Biochemist: What surface does this nanobody cover on its target, a putative translation initiation inhibitor from Alphaproteobacteria?

The target is: MRYAISSGSPFEKIGGYSRAIVDDDWVFISGTSGYVEGETEADDAVGQTKKALEIISSTLAEAGGGLRDIVSLRVYVARREDILDIAKHLGTVFQDPRPTNTTVTCGFVNDEIKVEIEVTARIRK

The starting nanobody is: QVQLVESGGGLVQTGDSLRLSCAASGRTFGILIMGWFRQAPGKERELVAAIFVATGITYYADFAKGRFTISRDNAKNMLYLRMSSLKPEDTAVYYCAALVLQSSPSPANSITYWGQGTQVTVSS

A model of the two together, with the target as the first chain:
Amino acid sequence: MRYAISSGSPFEKIGGYSRAIVDDDWVFISGTSGYVEGETEADDAVGQTKKALEIISSTLAEAGGGLRDIVSLRVYVARREDILDIAKHLGTVFQDPRPTNTTVTCGFVNDEIKVEIEVTARIRK
Amino acid sequence: QVQLVESGGGLVQTGDSLRLSCAASGRTFGILIMGWFRQAPGKERELVAAIFVATGITYYADFAKGRFTISRDNAKNMLYLRMSSLKPEDTAVYYCAALVLQSSPSPANSITYWGQGTQVTVSS
């Protein structure tokens, strides 16, 4: 069975997107930023990583899973100087077997965003 | 950050026309979609019309088709809603909204900014 988890946006249907798609055991989560306008604790890349993972964890919980169900990560980073600190944090979050990871540098529309995380998960019973 | 300020609401009679305006300011580069929503007392906020900024493609709710026209002045960062043949059922607070892209072309990370709303009242 396939169903969507909403981003909560009033434009979602017009824009043709979802926060996540659940298809049987599989969960596909759109790129997620931890940036929060006006919050200083999400000012650095590790802080934004933590907040992105909180949102991802909440999304997975709506599907009946958790971070341990993640099989693949794609990590988009604004500055290459932040990559090692982000990787160190991810190493504390994910345990054996760890998800696959592709990390690249890129530009973001909002220059206060330092990291975005895209996730594929599989929830086994 | 995007700020939206609506104007043009008021009291009109059935059959009248009215044009709402919305001025957008701030980080407008990332605006993907702009739209008008309305909320009548005791009801949920509902889409009236929307426009994709880059293409000009428009969407209308069924109740708005044929009576309302959404348009945008790109140079002035102004959004408009021309409402004609107004009915008492159109009485509501009308909100300007903008979907602003943040981190990727995917709208899932986008933030929706809202204006404060402008009251439209249509008397019998």
């Amino acid at each position: 069975m396939r169903y969507a988890i909403s981003s909560g946006s009033p434009f979602e249907k017009i824009g043709g997107y979802s926060r996540a798609i659940v298809d049987d055991d599989w969960v596909f989560i759109s790129g997620t930023s931890g940036y929060v306008e006006g919050e200083t604790e999400a000012d650095d890349a590790v802080g934004q990583t933590k907040k992105a993972l909180e949102i991802i964890s909440s999304t997975l919980a709506e599907a009946g899973g958790g971070l341990r169900d993640i099989v693949s990560l794609r990590v988009y980073v604004a500055r290459r100087e932040d990559i090692l600190d982000i990787a160190k944090h991810l190493g504390t979050v994910f345990q054996d077997p760890r998800p696959t990871n592709t990390t690249v540098t890129c530009g973001f529309v909002n220059d206060e965003i330092k990291v975005e995380i895209e996730v594929t998960a599989r929830i086994r019973k | 950050q995007v700020q939206l300020v609506e104007s043009g609401g008021g009291l009109v009679q059935t059959g009248d026309s009215l044009r709402l305006s919305c001025a957008a300011s701030g980080r407008t580069f990332g605006i993907l979609i702009m739209g008008w929503f309305r909320q009548a007392p005791g009801k949920e906020r509902e889409l009236v019309a929307a426009i994709f900024v880059a293409t000009g493609i428009t969407y209308y709710a069924d109740f708005a088709k044929g009576r309302f026209t959404i348009s945008r002045d790109n140079a002035k960062n102004m959004l408009y809603l021309r409402m004609s043949s107004l009915k008492p059922e159109d009485t509501a607070v009308y909100y300007c909204a903008a979907l602003v892209l943040q981190s990727s072309p995917s709208p899932a990370n986008s933030i929706t900014y809202w204006g404060q709303g402008t009251q439209v009242t249509v008397s019998s």

Structural biologist: Mostly loops, including the target's hydrophobic Phe11, Tyr17 and Val109 and acidic Glu37 and Glu116, plus helical Ile14. Numbering runs sequentially along each chain, with no antibody scheme. Every structure and outcome here is computed, not measured.

Biochemist: What should I expect from tryptophan in place of the nanobody's Arg27 and lysine in place of Ser104?

Structural biologist: Arg27, in CDR1, hydrogen-bonds to target Asn110 and pairs with Asp111; Ser104, in CDR3, grazes target Glu116. Predicted binding drops sharply. No reliable pose emerges to show why.

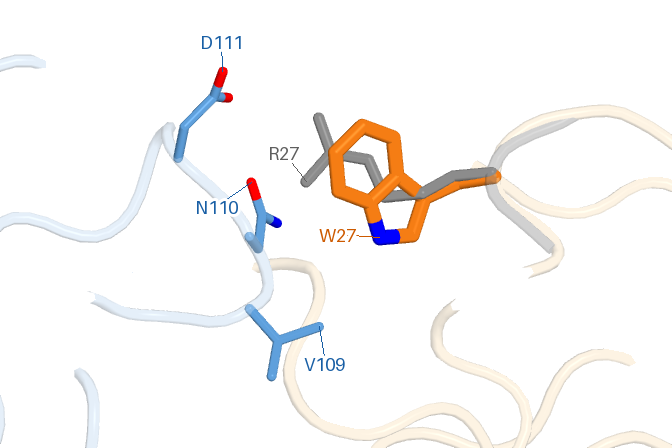
Tryptophan (orange) in place of Arg27 (gray), overlaid on the earlier pose, near target Asn110 and Asp111 (blue). These views use one predicted model apiece and draw its polar contacts as dashes; the text goes by what most predictions agree on, which may be fewer bonds.

Biochemist: How do valine in place of Gly30 and tyrosine in place of Gly35 compare with the start?

Structural biologist: These CDR1 glycines brush target Val109 and Phe11, respectively. The mutant is predicted to fall far behind, without a convincing pose. Tyrosine may lack room, though neither replacement is isolated.

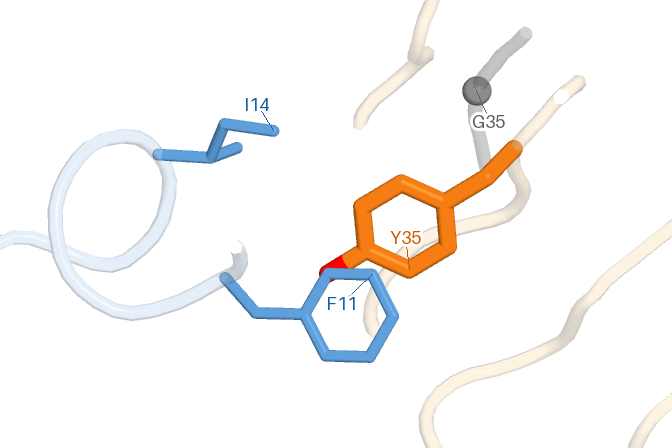
Tyrosine in place of Gly35, near target Phe11 and Ile14.

Biochemist: Gain or loss: asparagine in place of Arg27, methionine in place of Asn109 and isoleucine in place of Thr112?

Structural biologist: In CDR3, Asn109 hydrogen-bonds to target Glu116 and the backbone of Gly31 and Ser33, while Thr112 rests against target Pro10 and Phe11. A large predicted loss, with no dependable pose. Methionine cannot reproduce those bonds, which may contribute.

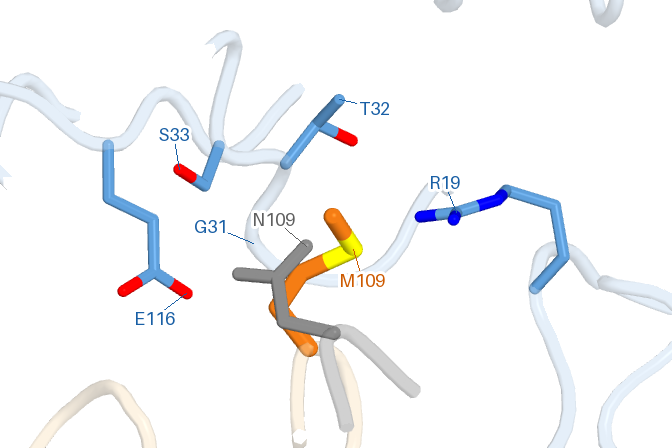
Methionine in place of Asn109, near target Gly31, Ser33 and Glu116.

Biochemist: Is a mutant worth making with histidine in place of Phe52, tyrosine in place of Gln102 and glycine in place of Asn109?

Structural biologist: Phe52, in CDR2, covers target Ile14; Gln102, in CDR3, pairs backbones with target Val109 and Asn110 and adds another bond to Asn110. No, the mutant is expected to bind far worse. Its placement is uncertain, but glycine again removes Asn109's amide.

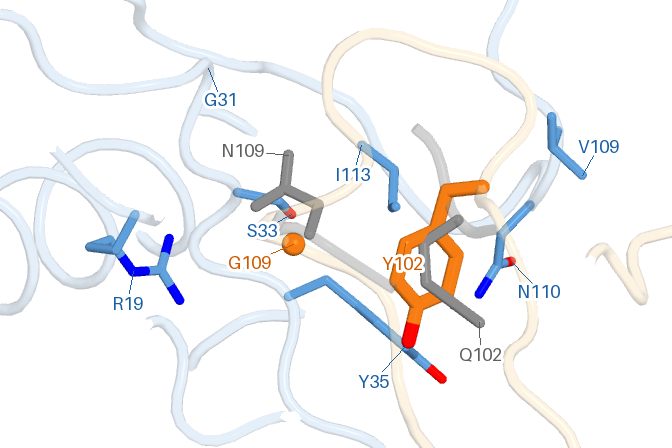
Tyrosine in place of Gln102 and glycine in place of Asn109, overlaid on the earlier pose, near target Gly31, Ser33 and Asn110.

Biochemist: How do arginine in place of Leu99 and aspartate in place of Ser104 alter the interaction?

Structural biologist: Leu99, in CDR3, leans on target Phe11. The predicted interaction weakens, and the pose is unresolved. Arginine may suit that hydrophobic spot poorly, or target Glu116 may repel the aspartate.

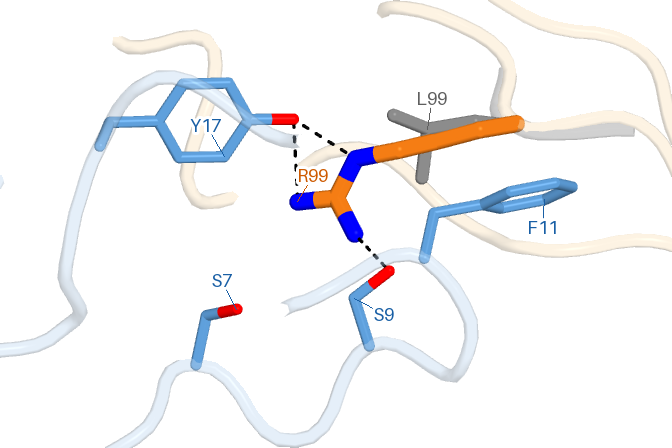
Arginine in place of Leu99, near target Phe11 and Tyr17.

Biochemist: Would lysine in place of Leu99, tyrosine in place of Gln102 and glutamate in place of Ser106 be expected to mature affinity?

Structural biologist: Of these CDR3 residues, only Ser106 lacks a regular partner. No, predicted affinity erodes badly. Without a trustworthy pose, charge beside target Phe11 is only a suspect.

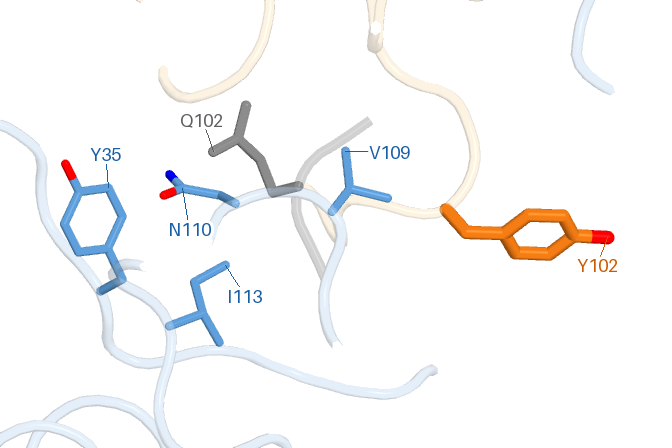
Tyrosine in place of Gln102, overlaid on the earlier pose, near target Val109 and Asn110.

Biochemist: What is expected of glycine in place of Ser104 and leucine in place of Pro107?

Structural biologist: Ser104 skims target Glu116, and Pro107, also in CDR3, meets target Tyr17. Predicted binding is much improved, making this the best design so far. Leu107 keeps the Tyr17 contact, Gly104 grazes target Val109, and binder Pro105 now reaches target Tyr76, Phe108 and Glu116. Together, the replacements may let the loop settle closer.

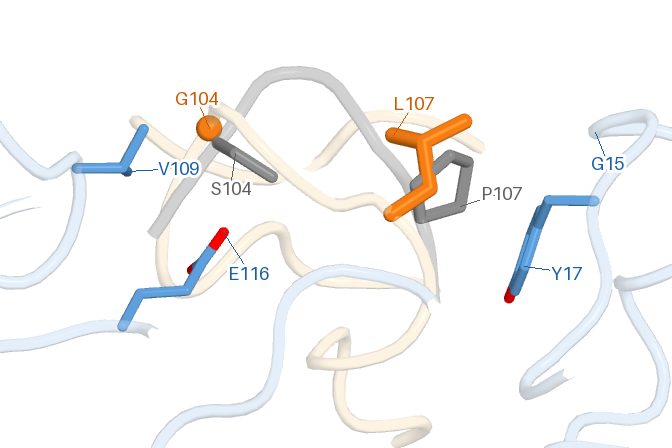
Leucine in place of Pro107 and glycine in place of Ser104, near target Tyr17, Val109 and Glu116.

Biochemist: Added to that design, how do proline in place of Arg27 and phenylalanine in place of Leu101 stack up?

Structural biologist: Here Arg27 only brushes target Asn110 through Glu112, and CDR3's Leu101 sits against target Val109. Far behind, by prediction. Phe101 keeps that contact, but Pro27 has none, and binder Gln1 loses its backbone bond to target Glu37. Proline's rigidity or the ring's bulk could be responsible.

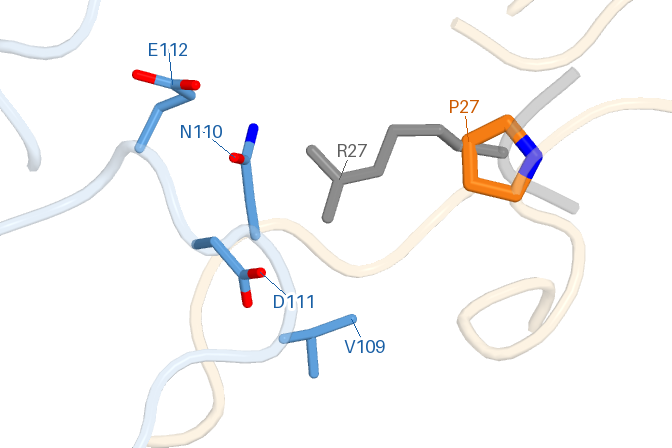
Proline in place of Arg27, near target Asn110, Asp111 and Glu112.

Biochemist: Are serine in place of Phe29, leucine in place of Gly30 and arginine in place of Ile111 a gain or a loss?

Structural biologist: CDR1's Phe29 presses on target Val109, which Gly30 grazes; CDR3's Ile111 has no lasting contact. Neither: predicted binding is about level, so they are not kept. Leu30 takes over Val109 as Ser29 lets go. Arg111 pairs with target Glu37 and bonds to Tyr35's backbone, yet no net benefit follows.

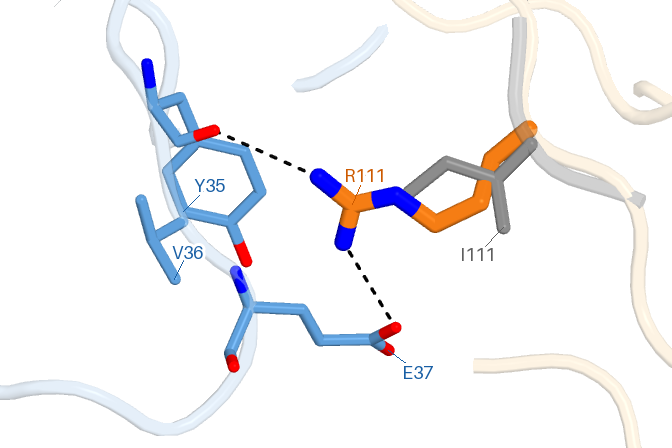
Arginine in place of Ile111, near target Tyr35 and Glu37.

Biochemist: Do phenylalanine in place of Tyr59 and tyrosine in place of Ser103 merit synthesis?

Structural biologist: CDR2's Tyr59 touches target Ile14. CDR3's Ser103 nestles against target Phe108, bonding to Glu116 and Val109's backbone. No, expected binding is far weaker, with no settled pose. Tyrosine plausibly overfills the serine's space.

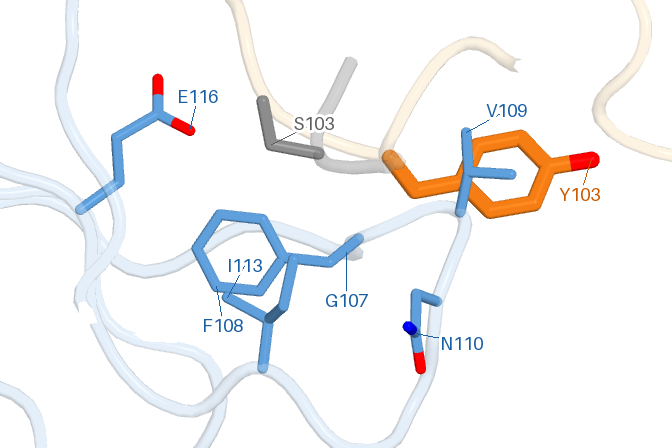
Tyrosine in place of Ser103, overlaid on the earlier pose, near target Phe108, Val109 and Glu116.

Biochemist: What happens to the interaction with leucine in place of Arg27, proline in place of Leu99 and aspartate in place of Ala108?

Structural biologist: Leu99 contacts target Phe11, and CDR3's Ala108 lightly touches the target around Tyr17 and Arg19. The interaction is predicted to diminish greatly. With no clear pose, I can only suggest loop distortion or a buried charge.

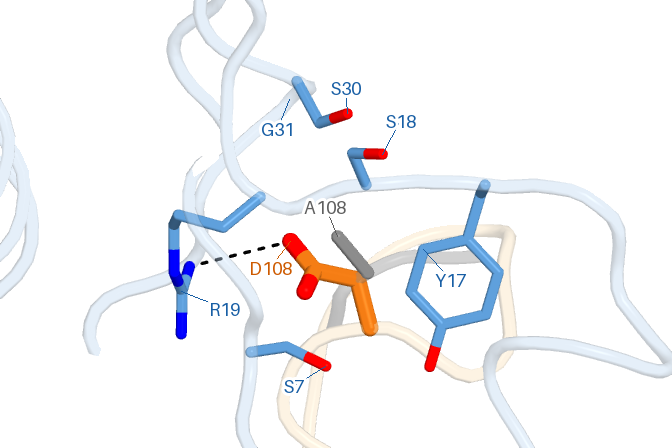
Aspartate in place of Ala108, near target Tyr17, Ser18 and Arg19.

Biochemist: Are tyrosine in place of Leu32, serine in place of Pro105 and arginine in place of Ile111 predicted to be affinity-maturing?

Structural biologist: CDR1's Leu32, like Ile111, has no stable partner; Pro105 lies against target Tyr76, Phe108 and Glu116. Yes, predicted affinity improves, and all three carry forward. Ser105 hydrogen-bonds to Glu116 and Arg111 forms a salt bridge with target Glu37, while Tyr32 stays unengaged. These additions may outweigh the contacts that binder Ser106 and Tyr113 lose with the same acids.

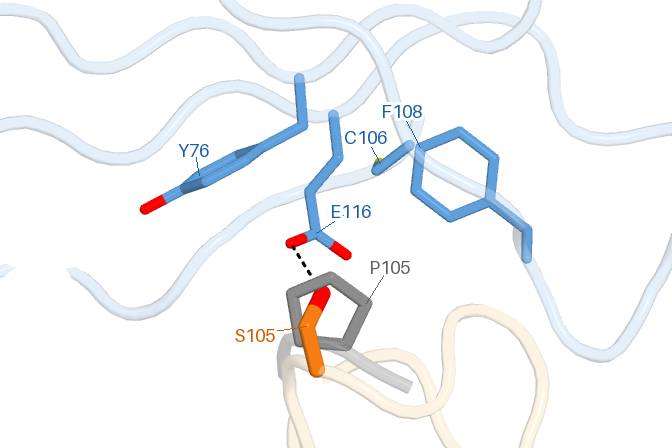
Serine in place of Pro105, near target Tyr76, Phe108 and Glu116.

Biochemist: What is the outlook for leucine in place of Ile33 and valine in place of Arg111?

Structural biologist: CDR1's Ile33 contacts target Phe11, and Arg111 holds that salt bridge. Expected binding is much diminished. Leu33 reaches target Phe11 and Ile14, but the bridge disappears, as do bonds from Ser103 to target Val109 and Thr112 to target Ser9. Those polar losses likely dominate.

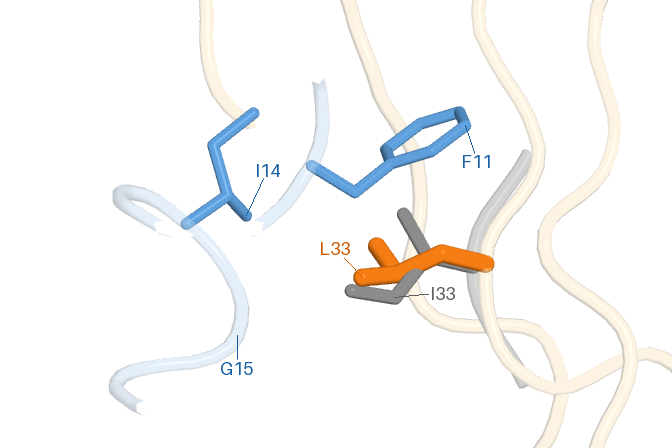
Leucine in place of Ile33, near target Phe11 and Ile14.

Biochemist: How do tyrosine in place of Phe52 and isoleucine in place of Leu101 compare with the best design so far?

Structural biologist: The originals rest on target Ile14 and Val109, respectively. The prediction falls far behind. Tyr52 bonds to Ile14's backbone and Ile101 retains Val109, but framework Leu47 leaves Ile14 and Ser103 loses its backbone pairing. Even modest replacements may shift the fit.

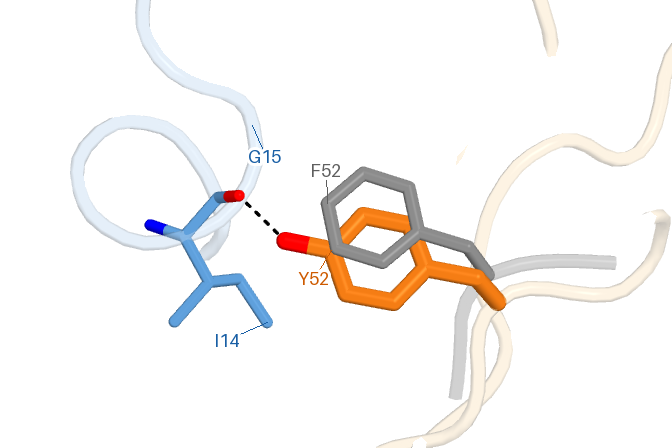
Tyrosine in place of Phe52, near target Ile14 and Gly15.

Biochemist: Would modelled binding gain or lose from arginine in place of Gly104 and isoleucine in place of Asn109?

Structural biologist: Gly104 skims target Val109; Asn109 bonds to target Gly31, Ser33 and Glu116. A heavy computed loss. Ile109 occupies the same site without those bonds, and Arg104 merely grazes target Gly107. Binder Leu101, Ser103 and Thr112 also lose contacts, suggesting a displaced CDR3.

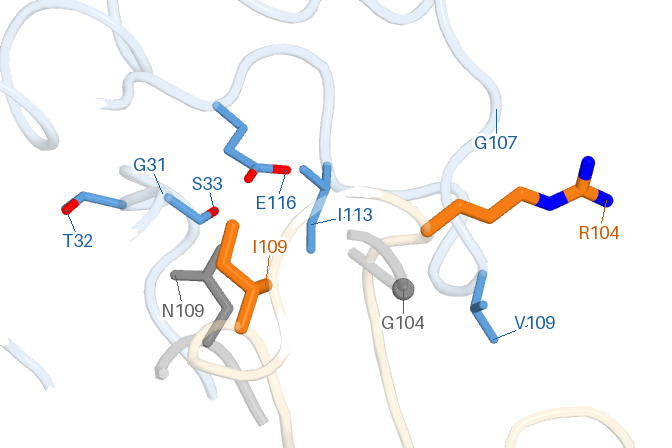
Isoleucine in place of Asn109 and arginine in place of Gly104, near target Gly31, Ser33, Gly107 and Glu116.

Biochemist: Judging by predicted binding, are lysine in place of Arg27 and valine in place of Thr112 worth making?

Structural biologist: Arg27 here engages target Asn110 and Asp111; Thr112 bonds to target Ser9 and touches Pro10 and Phe11. Probably not: modelled binding looks unchanged, so neither is kept. Lys27 disengages and Val112 retains only Phe11, suggesting the lost contacts are dispensable.

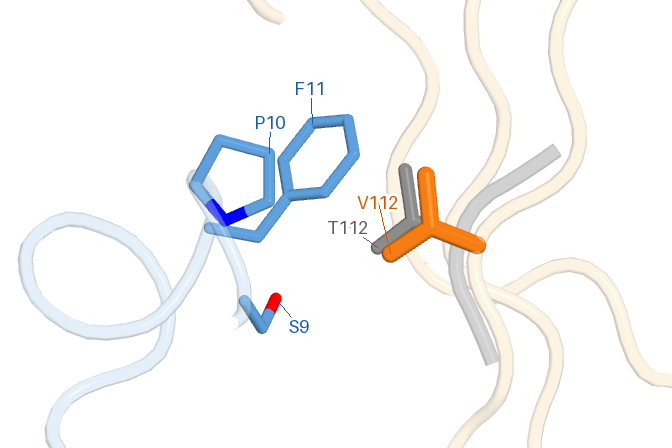
Valine in place of Thr112, near target Ser9, Pro10 and Phe11.

Biochemist: How does the interaction respond to phenylalanine in place of Leu101 and tryptophan in place of Leu107?

Structural biologist: The leucines meet target Val109 and Tyr17, respectively. The interaction is predicted to weaken greatly. Both contacts persist and Trp107 adds target Gly15, so the contacts do not explain this.

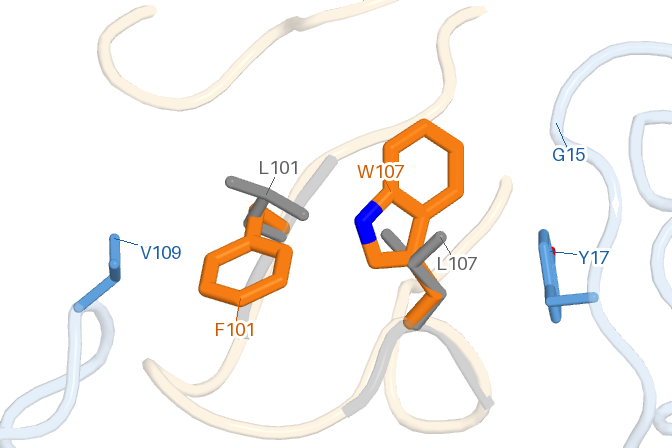
Tryptophan in place of Leu107 and phenylalanine in place of Leu101, near target Gly15, Tyr17 and Val109.

Biochemist: Would serine in place of Phe29 and leucine in place of Gly30 mature the predicted affinity of the best design so far?

Structural biologist: Phe29 still covers target Val109, with Gly30 just in reach. Yes, predicted affinity rises, and both are kept. Leu30 takes over from position 29, though binder Leu101 and Gln102 lose their Val109 contacts. The pair comes out level in the earlier mutant alongside Arg111, so its benefit may depend on Tyr32 or Ser105.

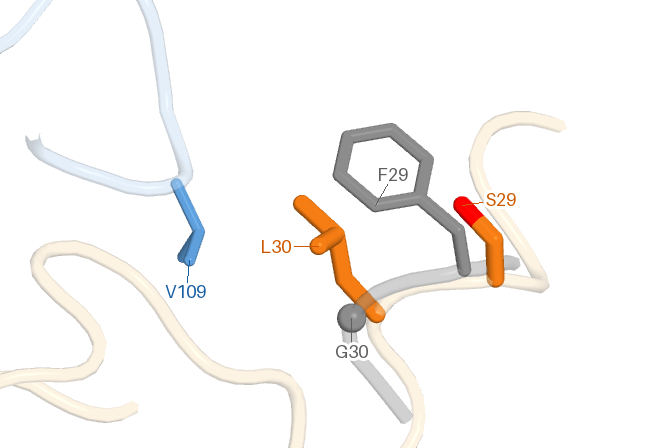
Leucine in place of Gly30 and serine in place of Phe29, near target Val109.

Biochemist: Which design is best overall?

Structural biologist: That one, carrying Ser29, Leu30, Tyr32, Gly104, Ser105, Leu107 and Arg111. It is predicted to bind far better than the start, with a confidently modelled interface.

Its sequence is: QVQLVESGGGLVQTGDSLRLSCAASGRTSLIYIMGWFRQAPGKERELVAAIFVATGITYYADFAKGRFTISRDNAKNMLYLRMSSLKPEDTAVYYCAALVLQSGSSLANSRTYWGQGTQVTVSS

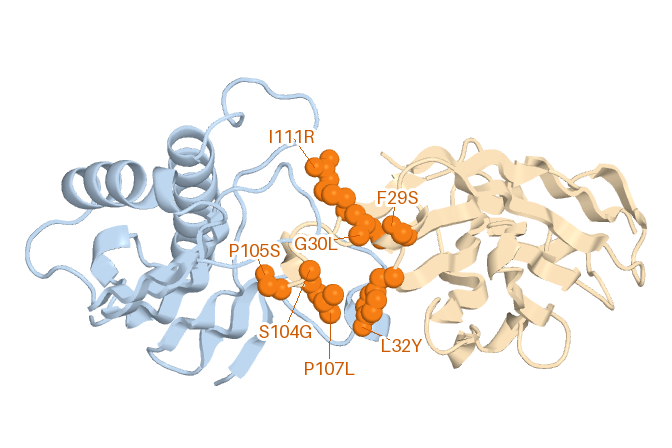
The final complex, with the target pale blue, the binder pale orange and side chains that differ from the start as orange spheres.

Biochemist: So what does this target want from a binder?

Structural biologist: The predictions favor hydrophobic cover: binder Ile33, Phe37 and Leu99 around target Phe11, binder Phe52 and Tyr59 on target Ile14, Leu107 on target Tyr17, and Leu30 on target Val109. They also favor compact hydrogen-bonding side chains at binder positions 103, 105 and 109 facing target Glu116, glycine at 104, and Arg111 opposite target Glu37.

They disfavor mutants that put charge or proline at binder position 99, place rings at 101 through 103, remove Asn109, or break Ser103's backbone pairing. Because the replacements always come in groups, each single-position preference remains an inference.